Sequence edits in a minibinder against a bacterial DUF433 domain-containing protein

Target sequence: MSQTSVEYVCRTDAGGWRISGTRVSLDSVIYAYWEGKSPEAIVEEFPALMPEQVYGTVAFYLRHRSEIDRYLQEQETRWNQLRQASEAQHGPLLDRLRAARKPKSAEEHP

Starting binder, 66 residues: SEFREFFLDVYKQFELAIALGNQRMAKKIAEEYIDDLELVIDELKEQGEDEELIKKAEEAIKLMKQ

This is the structural model for those sequences.
């Protein structure tokens, strides 16, 4: 059980960061912070959080900025690469499914 | 099959995001592919294929909507 009064974020076994005692990621809070959202707006978006946890997470980020910036960049780069590979591999299937979803067999209507 | 490969690829990405505790990324993956996965399920049902895959895909979509 984590020490919630001292540590606002914890490391997961997979190497990610989570806000202690919640399922909310550090990534989620920091991206919202970068968008300029107030702590109150962040709590509204992530109701599992208390304002103290939002401030604590931002403080943790600022204290460890180099490490967390690298982590966030690595996550974004890896996800973009994986997503692009998945879209390339499955693109023809997705095109067929998405075409069938649109009721525009309107080849009758240019 | 291509339907199985697509579902497993997306589900693997979703599970990784969950394991990292990255709710933001998990939500983005779900928003990108939920509609496609529902169509995959509809196609599998119409073709009478792999009942086990259909059940897994339906459960995965339920989790993605949470």
């Amino acid at each position: 059980m984590s020490q919630t009064s001292v540590e606002y974020v914890c490391r997961t076994d997979a190497g990610g960061w989570r806000i202690s005692g919640t399922r909310v990621s550090l990534d989620s809070v920091i991206y919202a912070y970068w968008e300029g959202k107030s702590p109150e707006a962040i709590v509204e978006e992530f109701p599992a959080l208390m304002p103290e946890q939002v401030y604590g997470t931002v403080a943790f980020y600022l204290r460890h900025r180099s490490e967390i910036d690298r982590y966030l960049q690595e996550q974004e780069t890896r996800w973009n690469q994986l997503r692009q590979a998945s879209e390339a591999q499955h693109g023809p299937l997705l095109d067929r499914l998405r075409a069938a979803r649109k009721p525009k067999s309107a080849e009758e209507h240019p | 099959s291509e339907f199985r490969e697509f579902f497993l690829d997306v589900y693997k990405q979703f599970e990784l995001a969950i394991a990292l505790g990255n709710q933001r990324m998990a939500k983005k993956i779900a928003e990108e592919y939920i509609d496609d996965l529902e169509l995959v399920i509809d196609e599998l049902k119409e073709q009478g294929e792999d009942e086990e895959l259909i059940k897994k895909a339906e459960e995965a979509i339920k989790l993605m909507k949470q």

The site was mostly helical. The binder's first two helices lay along the target stretch from W79 to R101, covering target leucines 93, 94 and 97, while the loop between them met target S25 and D27. Below, target residues are marked as such, and all others belong to the binder. Structures and effects on binding were all computed predictions, and none was measured.

Mutant 1 carried E2A, E5K, A17L and E32N, and the modelled interface deteriorated sharply. E2 had formed a salt bridge with target R96 and E32 had rested against target R83, while E5 and A17 had only grazed the target. The mutant could not be placed reliably, so no new contacts were available to single out a cause.

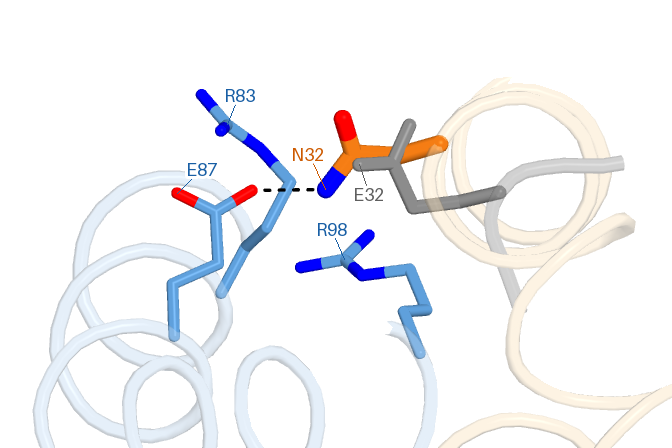
E32N beside target R83, E87 and R98, with the old side chain gray, the new one orange and target residues blue. Dashes in these pictures mark polar contacts in a single prediction; a bond that most other predictions lack is treated as absent in the text.

Mutant 2, R24H with E32A, left the modelled interaction about as strong as before. Histidine lay against target Y31 as arginine had. A32 kept little contact with target R83, and D35 lost its salt bridge to target R101. Removing a like-charge approach to target E87 may have offset those losses. The starting design remained the running best.

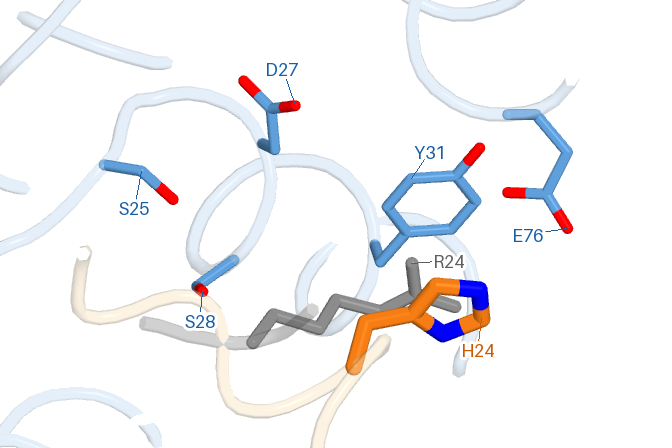
R24H with target S25, D27, S28, Y31 and E76.

Mutant 3 combined I29D and E32K and gave a large predicted loss, with no dependable bound arrangement. I29 had packed against target W79, and a carboxylate is costly to bury beside an indole ring. Lysine could also have repelled target R83, though the two effects could not be separated.

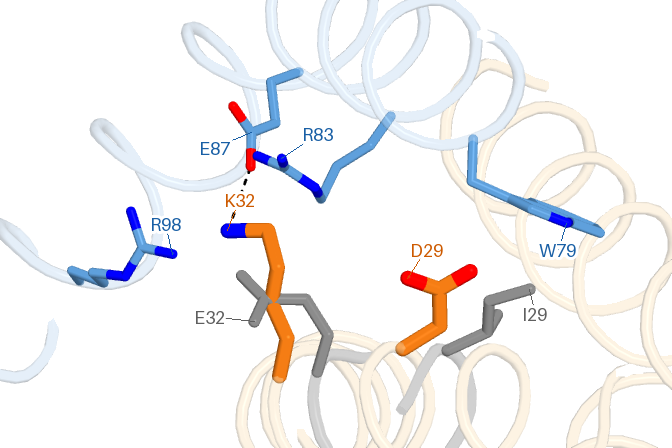
I29D and E32K with target W79, R83, E87 and R98.

Mutant 4, F3M with M25G, was expected to be a weaker binder. M3 still contacted target L93, but G25 gave up methionine's contact with target W79, and the salt bridge from D35 to target R101 disappeared. Glycine probably left the tryptophan less covered and may have loosened the second helix.

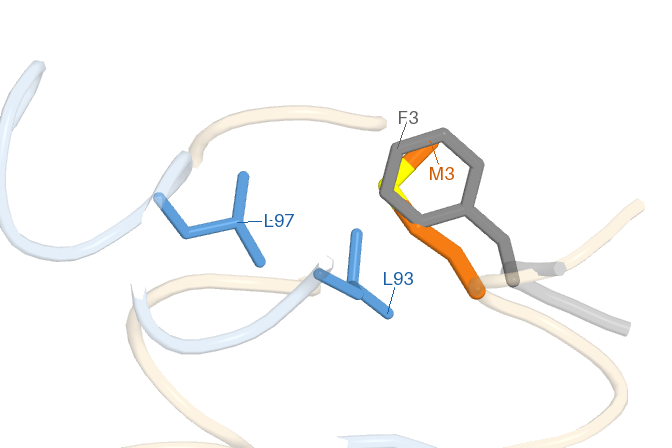
F3M with target L93 and L97.

Mutant 5 carried E5A, R24H, M25Q and V40A, and the modelled interface improved. Q25 stayed against target W79 and added a hydrogen bond to target E76, which methionine could not donate. H24 remained on target Y31 and made a backbone hydrogen bond to target S28. A40 sat more closely against target L97, and A5 was peripheral. Q25 was a plausible contributor, though it was not tested alone. This became the running best.

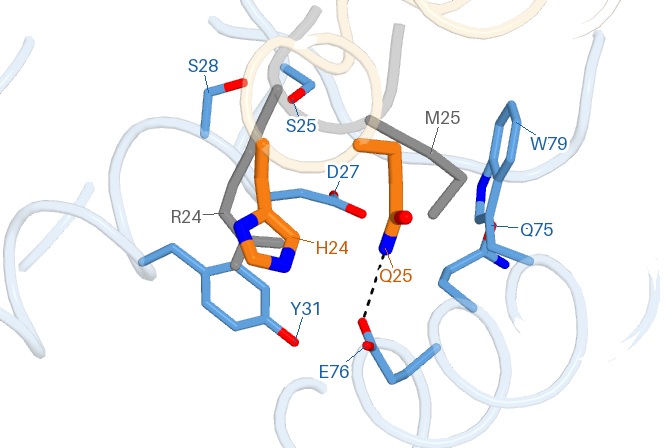
R24H and M25Q with target S25, D27, S28, Y31, Q75, E76 and W79.

Mutant 6, with L20Y, G21N, Q25R and L39W, was much less likely to bind, by the model. Y20 found no stable contact. N21 reached target R23 but lost glycine's backbone-to-backbone hydrogen bond with target S25 and its bond to target S28. R25 paired with target E76 while K28 lost that same partner, and W39 added contact with target A100. The disturbed loop, where glycine permits a close backbone approach, was a possible cause.

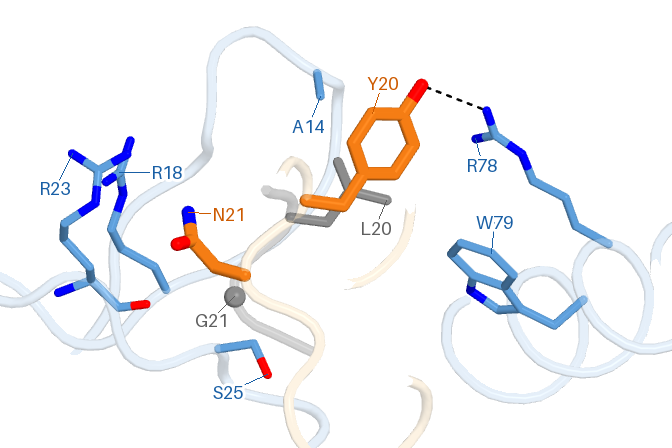
L20Y and G21N with target A14, R18, R23, S25, R78 and W79.

In mutant 7, D9Y and H24M brought a large predicted loss, and the binder's position became uncertain. The edits removed an aspartate that had hydrogen-bonded to target S86 and H90 and a histidine that had lain against target Y31. Disturbing two separate parts of the interface may have been too much.

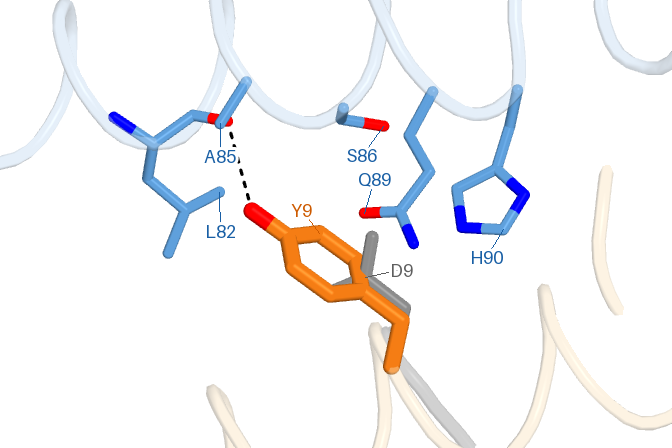
D9Y with target L82, A85, S86, Q89 and H90.

Mutant 8 introduced L20E and A40M, and the modelled interaction got stronger. Leucine had only brushed the target, whereas E20 formed a salt bridge with target R78, suggesting that an acid suited this edge. M40 made lighter contact with target L97 than alanine had, but F3 now reached that leucine. D36 lost some contact with target R98 and R101. Both edits passed into the running best.

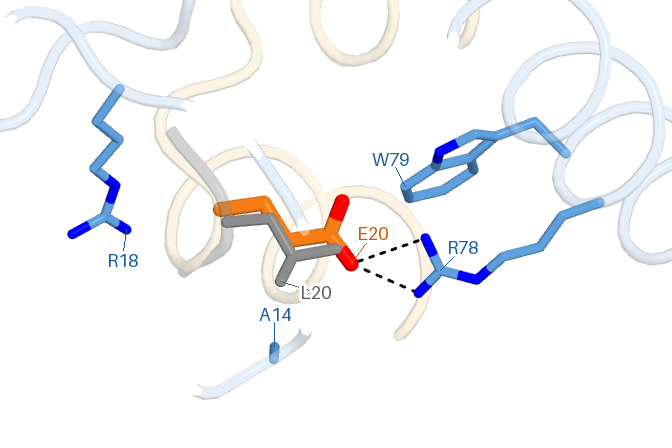
L20E with target A14, R18, R78 and W79.

With E2I and H24V, mutant 9 showed a predicted loss. I2 kept contact with target L93 but could not pair with target R96. H24 had by then been hydrogen-bonding to target E76 as well as lying on target Y31, and the shorter, nonpolar valine gave up the bond and most of the packing. Hydrogen bonds from N22 to target D27 and Q25 to target E76 also went, suggesting a wider loosening of this polar patch.

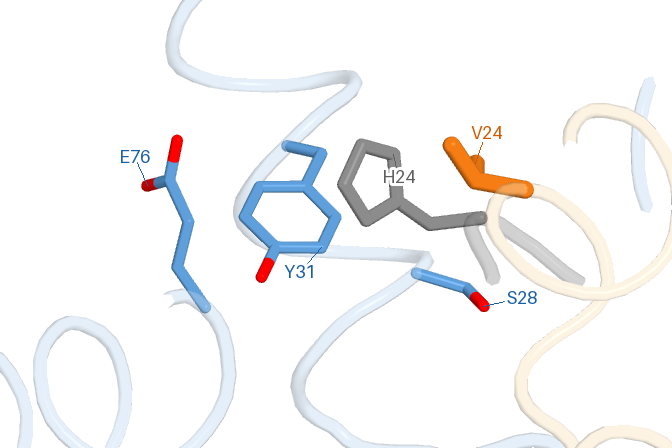
H24V with target S28, Y31 and E76.

Mutant 10 carried L16Y and A19G, and the modelled interface deteriorated. Tyrosine contacted target W79 just as leucine had. G19 lost alanine's backbone hydrogen bond to target R18, and the bond to target S28 passed from G21 to H24. Extra flexibility at the end of the first helix may have been responsible.

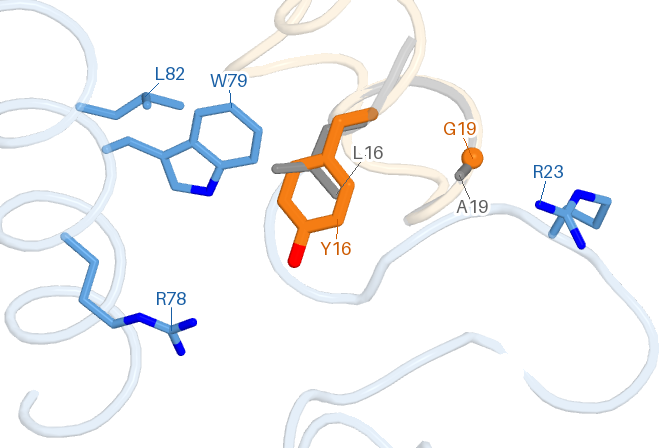
L16Y and A19G with target R23, R78, W79 and L82.

Mutant 11, with L16E, A17I, G21A and D36E, was expected to be a far weaker binder. E16 and I17 both still met target W79, but that placed a charge against the ring, and I29 lost contact with it. A21 kept the bonds to target S25 but not to target S28, while E36 lost aspartate's salt bridge to target R98. New hydrogen bonds from Q23 to the target backbone apparently did not compensate.

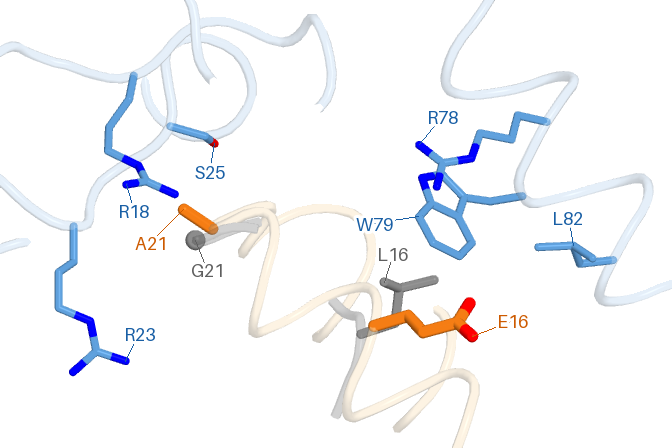
L16E and G21A with target R18, R23, S25, R78, W79 and L82.

Mutant 12 paired Q23Y with L39S for a predicted gain. Y23 preserved the backbone hydrogen bond to target S28 and the contact with target F46, and also packed against target S28, so its ring probably filled this spot better. S39 still touched target L97 and R101 but no longer R98, which now paired with E32. The pair was carried forward as the running best.

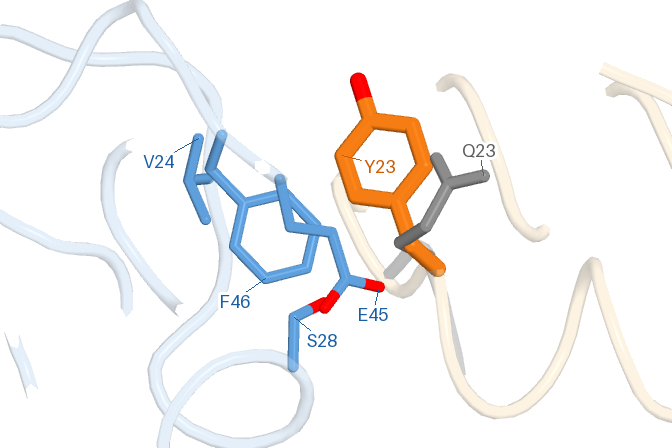
Q23Y with target V24, S28, E45 and F46.

Mutant 13, Q13M with Y33F, was more likely to bind, by the model. The edits gave up hydrogen bonds to target S86 and E87, respectively. In exchange, M13 packed against target W79, L82 and R83, and F33 against target R83 and E87. K28 and I29 also closed on target R83, and E32 moved its salt bridge there from target R98. Nonpolar packing around the tryptophan and the arginine's aliphatic stem seemed to outweigh the lost bonds. This became the running best.

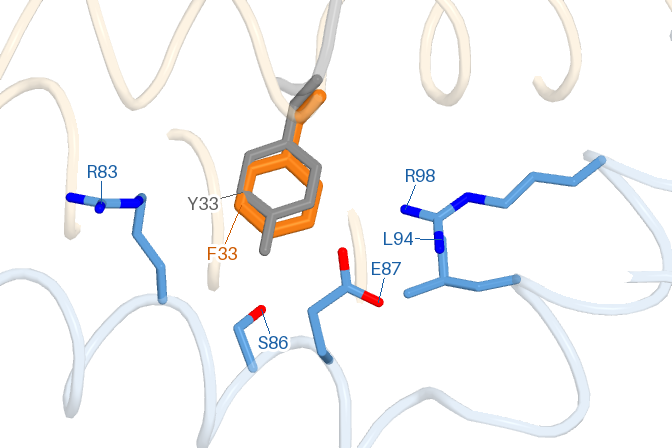
Y33F with target R83, S86, E87, L94 and R98.

Mutant 14 carried K27R and E52A, with essentially no predicted change. Position 27 traded a salt bridge with target E45 for one with target E35 and stayed near the like-charged target K37. Position 52, on the third helix, had no consistent target contact either way. Neither edit was kept.

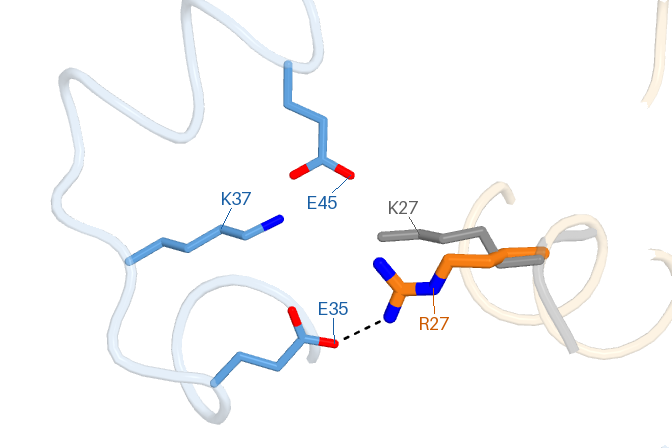
K27R with target E35, K37 and E45.

Under E2P and K27R, in mutant 15, the modelled interface held about level. R27 again paired with target E35. Proline lost the salt bridge to target R96 and most contact with target L93, while F6 gained target L97. The E2 salt bridge therefore looked dispensable, at least in this combination. The running best was unchanged.

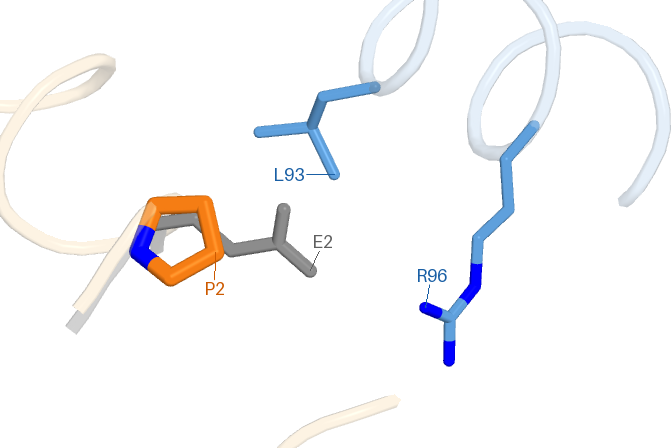
E2P with target L93 and R96.

Mutant 16 introduced A5R and D9Y, and the modelled interaction got weaker. R5, like alanine, only skimmed target H90. Y9 exchanged aspartate's hydrogen bond and packing with target H90 for contact with target S86 and a bond to the backbone of target L82. F33 also lost contact with target E87, and E2 with target R96. Both mutants containing D9Y fared worse, consistent with a preference for aspartate, although neither isolated it.

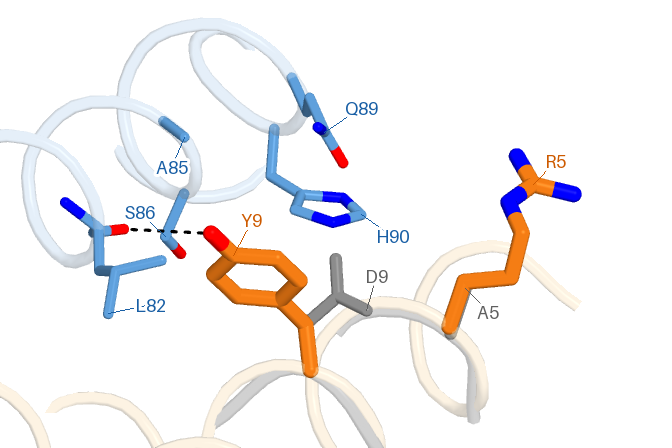
A5R and D9Y with target L82, A85, S86, Q89 and H90.

The best design overall was mutant 13, which differed from the start by E5A, Q13M, L20E, Q23Y, R24H, M25Q, Y33F, L39S and V40M. Its interface was confidently modelled, and it was expected to be a much stronger binder.

Final sequence: SEFRAFFLDVYKMFELAIAEGNYHQAKKIAEEFIDDLESMIDELKEQGEDEELIKKAEEAIKLMKQ

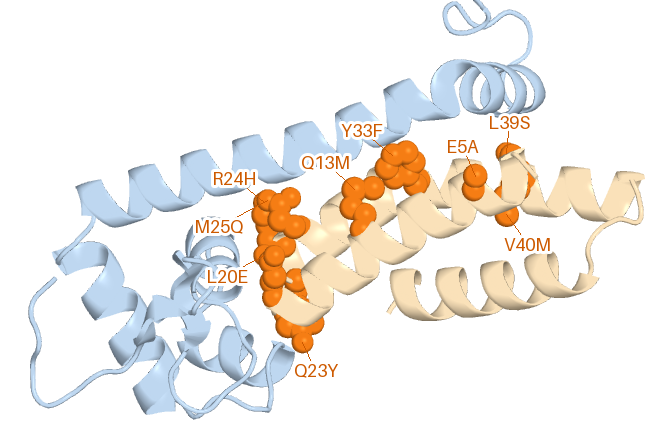
The final complex, with the target pale blue, the binder pale orange and side chains that differ from the start as orange spheres.

The predictions favored a nonpolar center, with M13, L16, A17, I29 and F33 covering target W79, L82 and R83, and a second patch where F3, F6 and M40 met the target leucines 93, 94 and 97. At the loop they favored G21 for its backbone bonds to target S25 and S28, an aromatic at 23 against target F46, and hydrogen-bond donors at 24 and 25 facing target E76. Acids suited the rim, with D9 at target H90, E20 at target R78 and D36 at target R98 and R101. Positions 2, 27, 32 and 52 tolerated some change.

Because edits always came in groups, the cautions were inferences. The predictions argued against acids at 16 or 29 beside target W79, replacing G21, adding glycine at 19 or 25, nonpolar residues at 24 and tyrosine at 9.